# Nanobody substitutions at the surface of Immunity protein 10

This site on Immunity protein 10, from Flavobacteriales, mixes a hydrophobic helix with acidic loops and strands bearing both polar and nonpolar groups. A binder must cover the greasy surface without stranding charges or hydrogen-bonding groups away from water. Every structure and binding verdict here comes from computation, not experiment.

Target sequence: MDFIAKEISISDEGFGITISICQKEDKYNPNIDLSFEEIVNSMGKYILLQKTYAEDEFETDYYYFESHDKDNCGELDDYEIVLSHSEFIIKAPNFKYKIGIDSDSILFDELKQALQYFTKDKGKLIVL

Starting nanobody: QVQLQESGGGLVQAGGSLRLSCAASGSNLPLSQNGWYRQAPGKQRELLASIIFRNYTNYADSVKDRFTISRDNAKNTVYLQINSLKPEDTAVYYCNSLDPFPDPDDEDYWGQGTQVTVSS

Predicted starting complex, target first:
């Protein structure tokens, strides 16, 4: 187990879909004068998946991965995701993350749908 | 070296929306902090929204329910969706990008700005 997620977010910004799975919960802070260093130190372990939609026939969808491990950031090419109510696992040739999650049925369905969309044309999703 | 180019500004009626874009070119790091600012005539430049890696976002209270910042990591482009526009939102909008190893007093890269004008 690499970490246990406290926050999962799913967003669609029109250009693409973003899924983040984070060890630490971001709390609303009405004071935005936190230093960059303070923000970075507060974030803990995480992964981020982003699928960017192709804008025309000369492009393909772009699959982006990012984590707290800087060496594991960039384009996803060959990957498999295993999802259950208690775990999220992503496997790629050069890295693997096993993340504990505590999802209720509403959150699980939202995450499952987002991951089905993320893996529709690339990668593989296994739901347990 | 990073170069930033804003686009998407223009003239819009009150209640309308615009999406501003900030495209980065050159060497760029996924951990940079990106921000949107505006400056109205005779006023100080104000921070509106910021985003860093992990899509961690912050908003000024004055815009928090109307503006949304996002980042497309594939295209190194940061967006500001600005909704329910009011005449007081009329300003030049600027994006910036901070080096992942910032000098605390230095904002490394700025765009030229894009004008947003909201008519009543």
């Amino acid at each position: 187990m690499d970490f246990i997620a406290k926050e999962i977010s799913i967003s669609d910004e029109g250009f693409g879909i973003t899924i983040s799975i984070c060890q630490k919960e971001d709390k609303y802070n009405p004071n935005i004068d936190l230093s960059f260093e303070e923000i970075v130190n507060s974030m803990g372990k995480y992964i981020l998946l982003q699928k960017t939609y192709a804008e025309d026939e000369f492009e393909t969808d772009y699959y982006y991965f990012e984590s707290h491990d800087k060496d594991n950031c960039g384009e996803l090419d060959d990957y498999e995701i295993v999802l259950s109510h208690s775990e999220f696992i992503i496997k790629a040739p050069n890295f693997k993350y096993k993340i504990g999650i505590d999802s209720d049925s509403i959150l699980f369905d939202e995450l499952k749908q987002a991951l089905q969309y993320f893996t529709k044309d690339k990668g593989k999703l296994i739901v347990l | 070296q990073v170069q930033l180019q804003e686009s998407g500004g223009g003239l819009v009626q009150a209640g309308g929306s615009l999406r501003l874009s900030c495209a980065a070119s050159g060497s760029n790091l996924p951990l940079s902090q990106n921000g949107w600012y505006r400056q109205a005539p005779g006023k100080q430049r104000e921070l509106l929204a910021s985003i860093i890696f992990r899509n961690y976002t912050n908003y000024a209270d004055s815009v928090k329910d109307r503006f949304t910042i996002s980042r497309d990591n594939a295209k190194n482009t940061v967006y500001l969706q600005i909704n329910s526009l009011k005449p007081e939102d009329t300003a030049v909008y600027y994006c910036n990008s901070l080096d992942p190893f910032p000098d605390p007093d230095d904002e490394d890269y700025w765009g030229q700005g894009t004008q947003v004008t909201v008519s009543s």

Numbering is sequential along each chain rather than by an antibody scheme. Substitutions are always in the binder, and each mutant is compared with the parent, the best design so far. Initially, binder CDR2 meets the target helix around I39 and M43, while framework residues 70–79 lie against target F15, Q50, T52 and their neighbors.

## Y56R

Y56R in CDR2 is predicted to improve binding. Tyrosine only rests against target D26, whereas arginine forms a salt bridge with it and also reaches M43. Binder R54 trades its own D26 bridge for one with target E7, so the gain plausibly comes from pairing more of this acidic patch. The mutant becomes the parent.

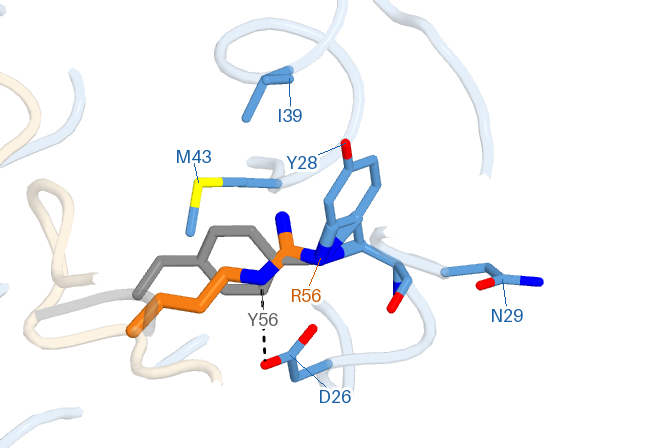
Y56R near target D26 and M43, with the old side chain gray, the new one orange and target residues blue. The close-ups each come from a single predicted structure, whose polar contacts are dashed; only those that persist from model to model count as bonds in the text.

## R56K

R56K ranks worse, and arginine stays. Lysine keeps the salt bridge to target D26 and the contact with M43, so the contacts do not explain the difference. Arginine's broad, flat guanidinium group may fit better than a compact amine.

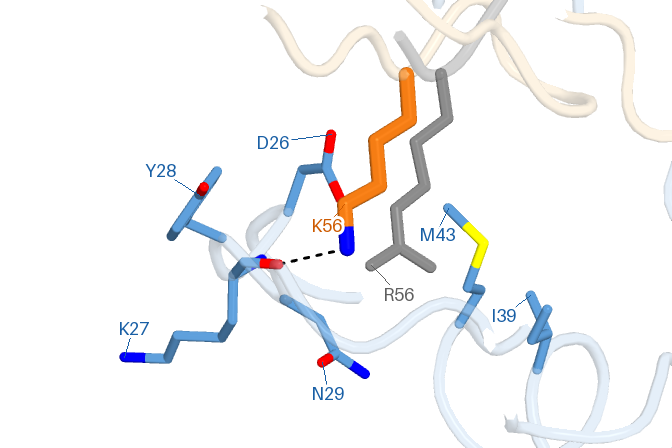
R56K with target D26, Y28 and M43.

## I52N and N58D

This CDR2 pair is predicted to be harmful and is dropped. Position 52 exchanges nonpolar contact with target F36 for a hydrogen bond to D26, and position 58 moves from grazing P30 to touching Y28. The pose shifts, and binder F53 and R54 lose some packing. Reduced hydrophobic cover is a possible cause, though the substitutions cannot be separated.

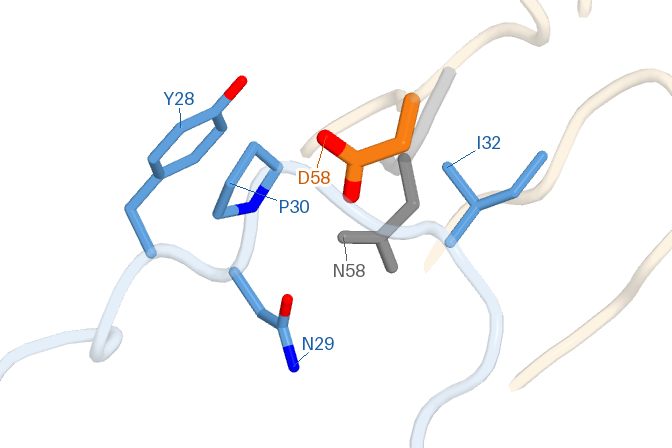
N58D with target Y28, N29 and P30.

## F53W and R56P

With both CDR2 substitutions, the mutant ranks far worse and is discarded. The model finds no reliable placement for it. In the parent, F53 covers target V40, M43 and Y46, and R56 pairs with D26. Tryptophan may crowd the site, while proline removes the charge and constrains the backbone.

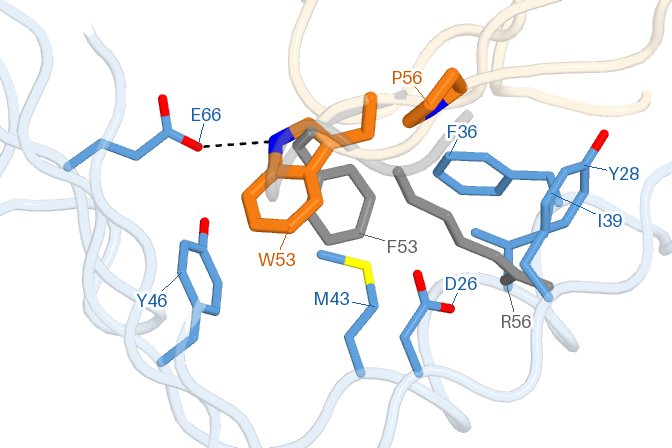
F53W and R56P with target D26, M43 and Y46.

## P100I and P102M

These CDR3 substitutions are predicted to be harmless but bring no gain, so the parent stands. Isoleucine loses the contact that P100 makes with target F36, and position 102 has no persistent partner before or after. The added hydrophobic bulk apparently goes unused.

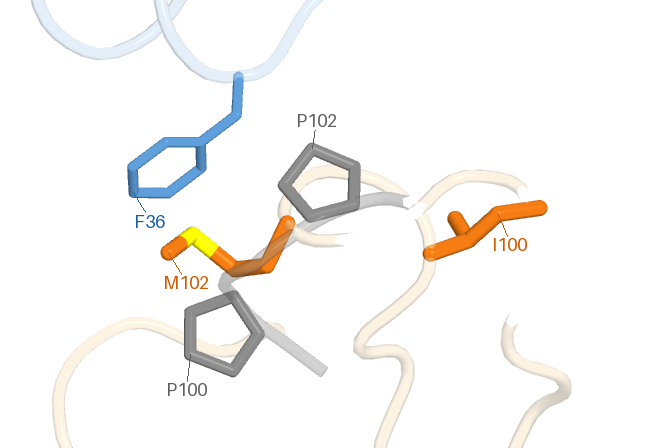
P100I and P102M near target F36, with the old binder laid onto the new pose.

## L31H and P100L

L31H in CDR1 with P100L in CDR3 is predicted to improve binding greatly. L31 only skims the target, but histidine contacts M43, H68 and K70 and hydrogen-bonds to Y46 and the S67 backbone. Leucine at 100 extends proline's contact with target F36 to I39 and V40. A polar ring seems suited to the first site and an aliphatic chain to the helix, although neither earns the credit alone. Both are carried forward.

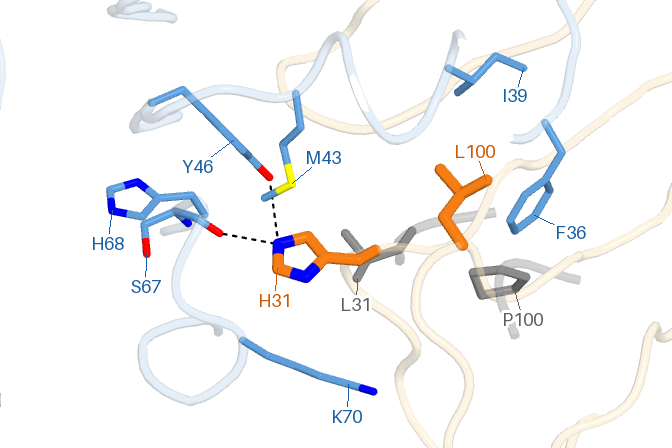
L31H and P100L with target F36, I39, Y46, S67 and K70.

## R56Y and Y59D

This CDR2 mutant is much less likely to bind, by the model, and is set aside. Tyrosine at 56 turns to target K27 and Y28, giving up arginine's D26 salt bridge and S42 hydrogen bond. Position 59 loses a faint touch on target N31. The cost agrees with the earlier preference for R56, but the aspartate may contribute.

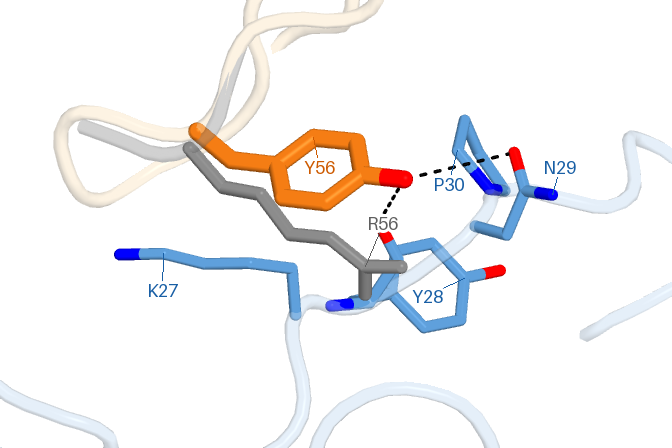
R56Y with target K27 and Y28, the old binder laid onto the new pose.

## I52Y

I52Y in CDR2 ranks far worse and is not kept. Both side chains lie against target I39, and little changes elsewhere, so the contacts leave the size of the loss unexplained. The space may be too tight for an aromatic ring.

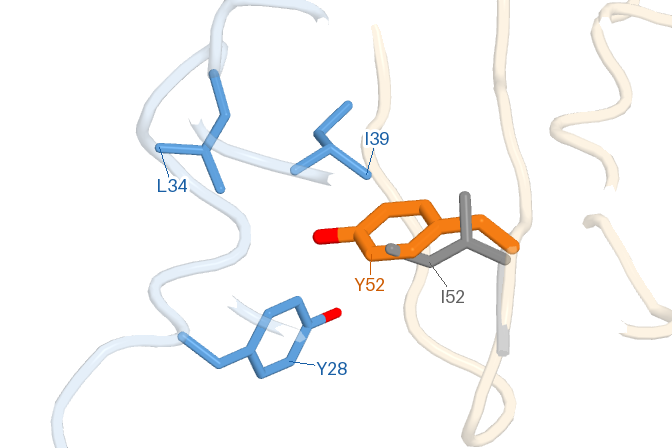
I52Y with target Y28, L34 and I39.

## R54H and D103Q

R54H in CDR2 with D103Q in CDR3 is predicted to impair binding severely, and the parent is retained. Histidine hydrogen-bonds to target E66, abandoning arginine's contacts with E7, C22, K24 and Y46. Binder R56 takes over E7 and K24, while binder N55 loses its bond to target E13. Position 103 stays clear of the target throughout, which suggests, without proving, that histidine unsettles CDR2.

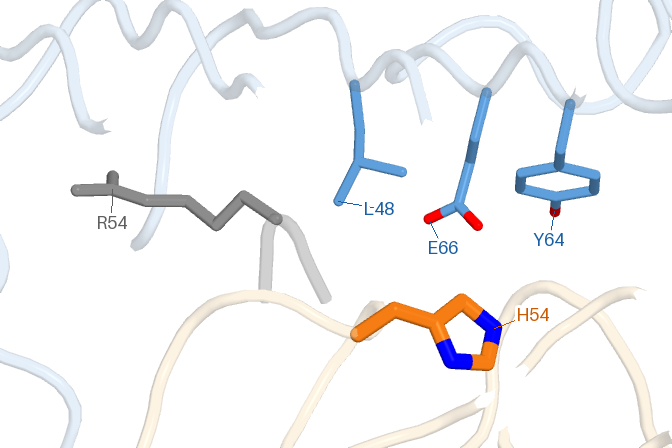
R54H with target L48, Y64 and E66, the old binder laid onto the new pose.

## N55M

N55M in CDR2 is predicted to be very harmful and is rejected. Asparagine hydrogen-bonds to target E13 and sits against T18, whereas methionine touches L48 instead. Binder H31 also loses its bond to target Y46. Nonpolar contact seems a poor replacement for a hydrogen-bond donor beside a carboxylate.

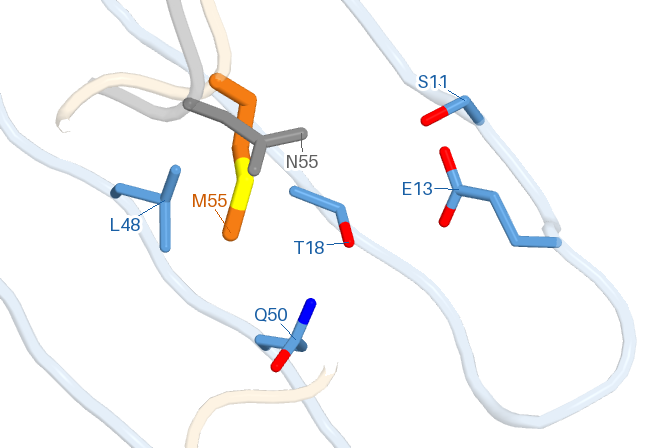
N55M with target E13, T18 and L48.

## Q33Y and F53E

Q33Y in CDR1 with F53E in CDR2 ranks worse, leaving the parent unchanged. Tyrosine reaches target F36, where glutamine only brushed I39, but binder L100 loses F36. Glutamate keeps target M43 and Y46 and hydrogen-bonds to the latter, yet leaves I39 and S42 and approaches E66. Repulsion between these carboxylates may contribute to the loss.

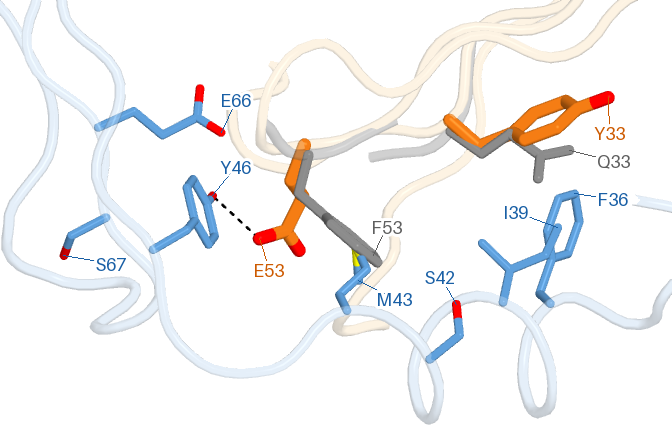
Q33Y and F53E with target F36, M43, Y46 and E66.

## F53Y and R56K

This CDR2 pair is less likely to bind, by the model, and is not adopted. Tyrosine adds a hydrogen bond to the target M43 backbone but gives up I39 and S42. Lysine bridges to target E7 instead of D26, and binder R54 loses E7. R56K already ranks worse alone, so the effect of tyrosine is uncertain.

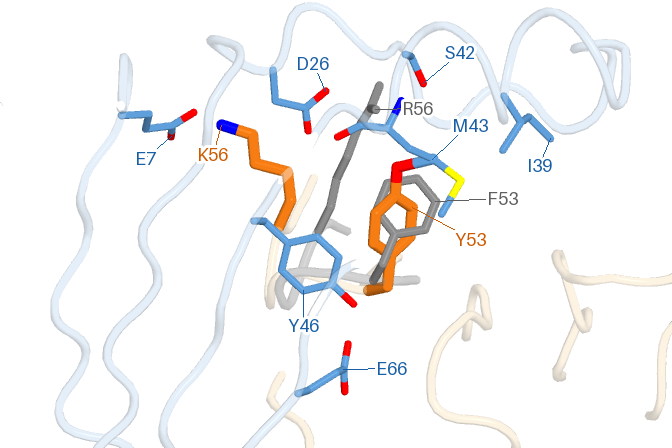
F53Y and R56K with target E7, D26, M43 and Y46.

## N55A

N55A is predicted to impair binding, so asparagine remains. Alanine cannot hydrogen-bond to target E13 and hardly reaches T18 or L48, and binder R56 loses its bond to target S42. That a small and a large nonpolar residue both fall short suggests the amide itself matters.

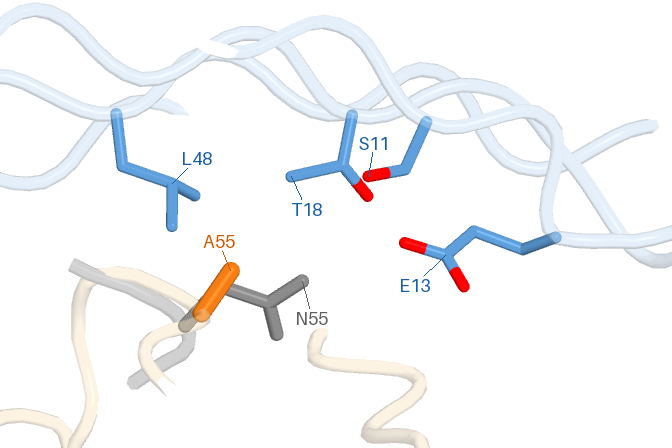
N55A with target E13, T18 and L48.

## Y59F

Y59F in CDR2 ranks about level with the parent, which is kept. Tyrosine makes only marginal contact with target N31, and phenylalanine has no lasting partner. The hydroxyl appears dispensable at this peripheral position.

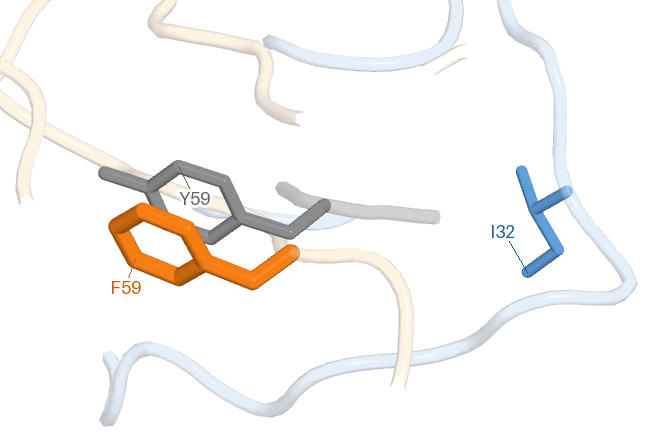
Y59F near target I32.

## S50Y and N55D

Together these CDR2 substitutions rank far worse, and neither is retained. Tyrosine reaches target I32 and I39, where serine has no regular contact. Aspartate leaves target E13 and T18 for L48. It resembles asparagine in shape but cannot donate the hydrogen bond, and its charge probably repels E13. Crowding by tyrosine may also contribute.

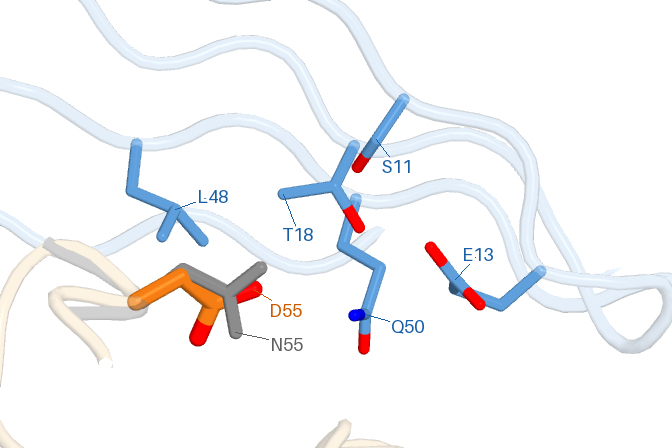
N55D with target E13, T18 and L48.

## P30S and R54A

P30S in CDR1 with R54A in CDR2 is predicted to be helpful, and the mutant becomes the parent. Serine replaces proline's contact with target C73 by a hydrogen bond to Y64. Alanine keeps only target Y46, while binder R56 switches its salt bridge from D26 to E7. R54 is thus dispensable in this setting. The same E7 handover occurs in the R54H mutant, so it cannot alone explain the gain, which may reflect the serine bond, a less crowded CDR2, or both.

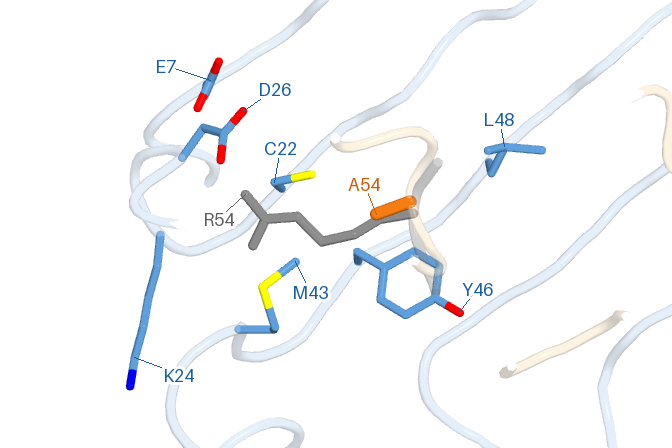
R54A with target E7, C22, K24 and Y46.

## I52V

I52V is predicted to be harmless, with no advantage, and isoleucine stays. Valine keeps target I39 but no longer reaches Y28, and binder H31 loses its bond to target Y46 without evident net cost. A compact branched side chain seems sufficient at 52.

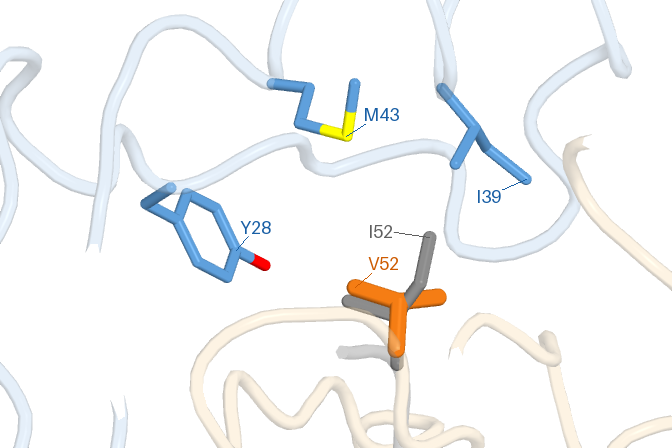
I52V with target Y28, I39 and M43.

## The resulting design

The best design carries P30S, L31H, R54A, Y56R and P100L. It ranks far better than the starting nanobody, and its interface is predicted with confidence.

Final sequence: QVQLQESGGGLVQAGGSLRLSCAASGSNLSHSQNGWYRQAPGKQRELLASIIFANRTNYADSVKDRFTISRDNAKNTVYLQINSLKPEDTAVYYCNSLDLFPDPDDEDYWGQGTQVTVSS

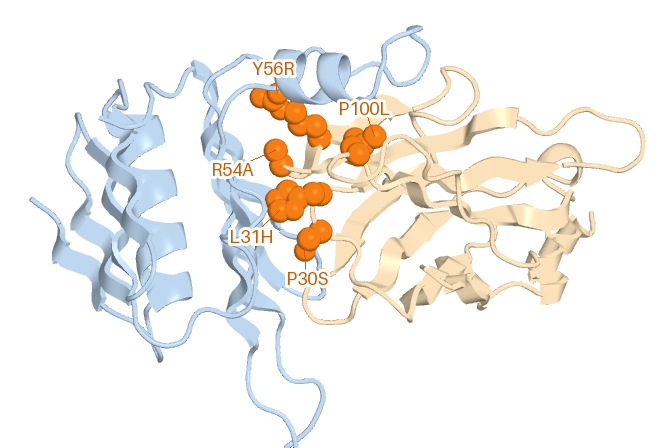
The final complex, with the target pale blue, the binder pale orange and side chains that differ from the start as orange spheres.

## What the target asks of a binder

The predictions favor hydrophobic cover over the target helix and its surroundings: isoleucine or valine at binder 52 against I39, phenylalanine at 53 against M43 and Y46, and leucine at 100 against F36 and I39. The acidic surface is best met by arginine at 56, near target E7 and D26, and asparagine at 55, donating to E13.

In CDR1, the favored residues are polar, with H31 bonding to target Y46 and the S67 backbone and S30 to Y64. The support for these, for L100 and for the small A54 comes only from paired substitutions. Binder framework residues 71–75 and Y79 contact target F15, Q50, T52, E55, Y62 and Y64, but their preferences are untested.

The predictions disfavor tyrosine at binder 52, lysine at 56 and nonpolar residues at 55. With less certainty, they also argue against carboxylates at 53 or 55, histidine at 54 and proline at 56.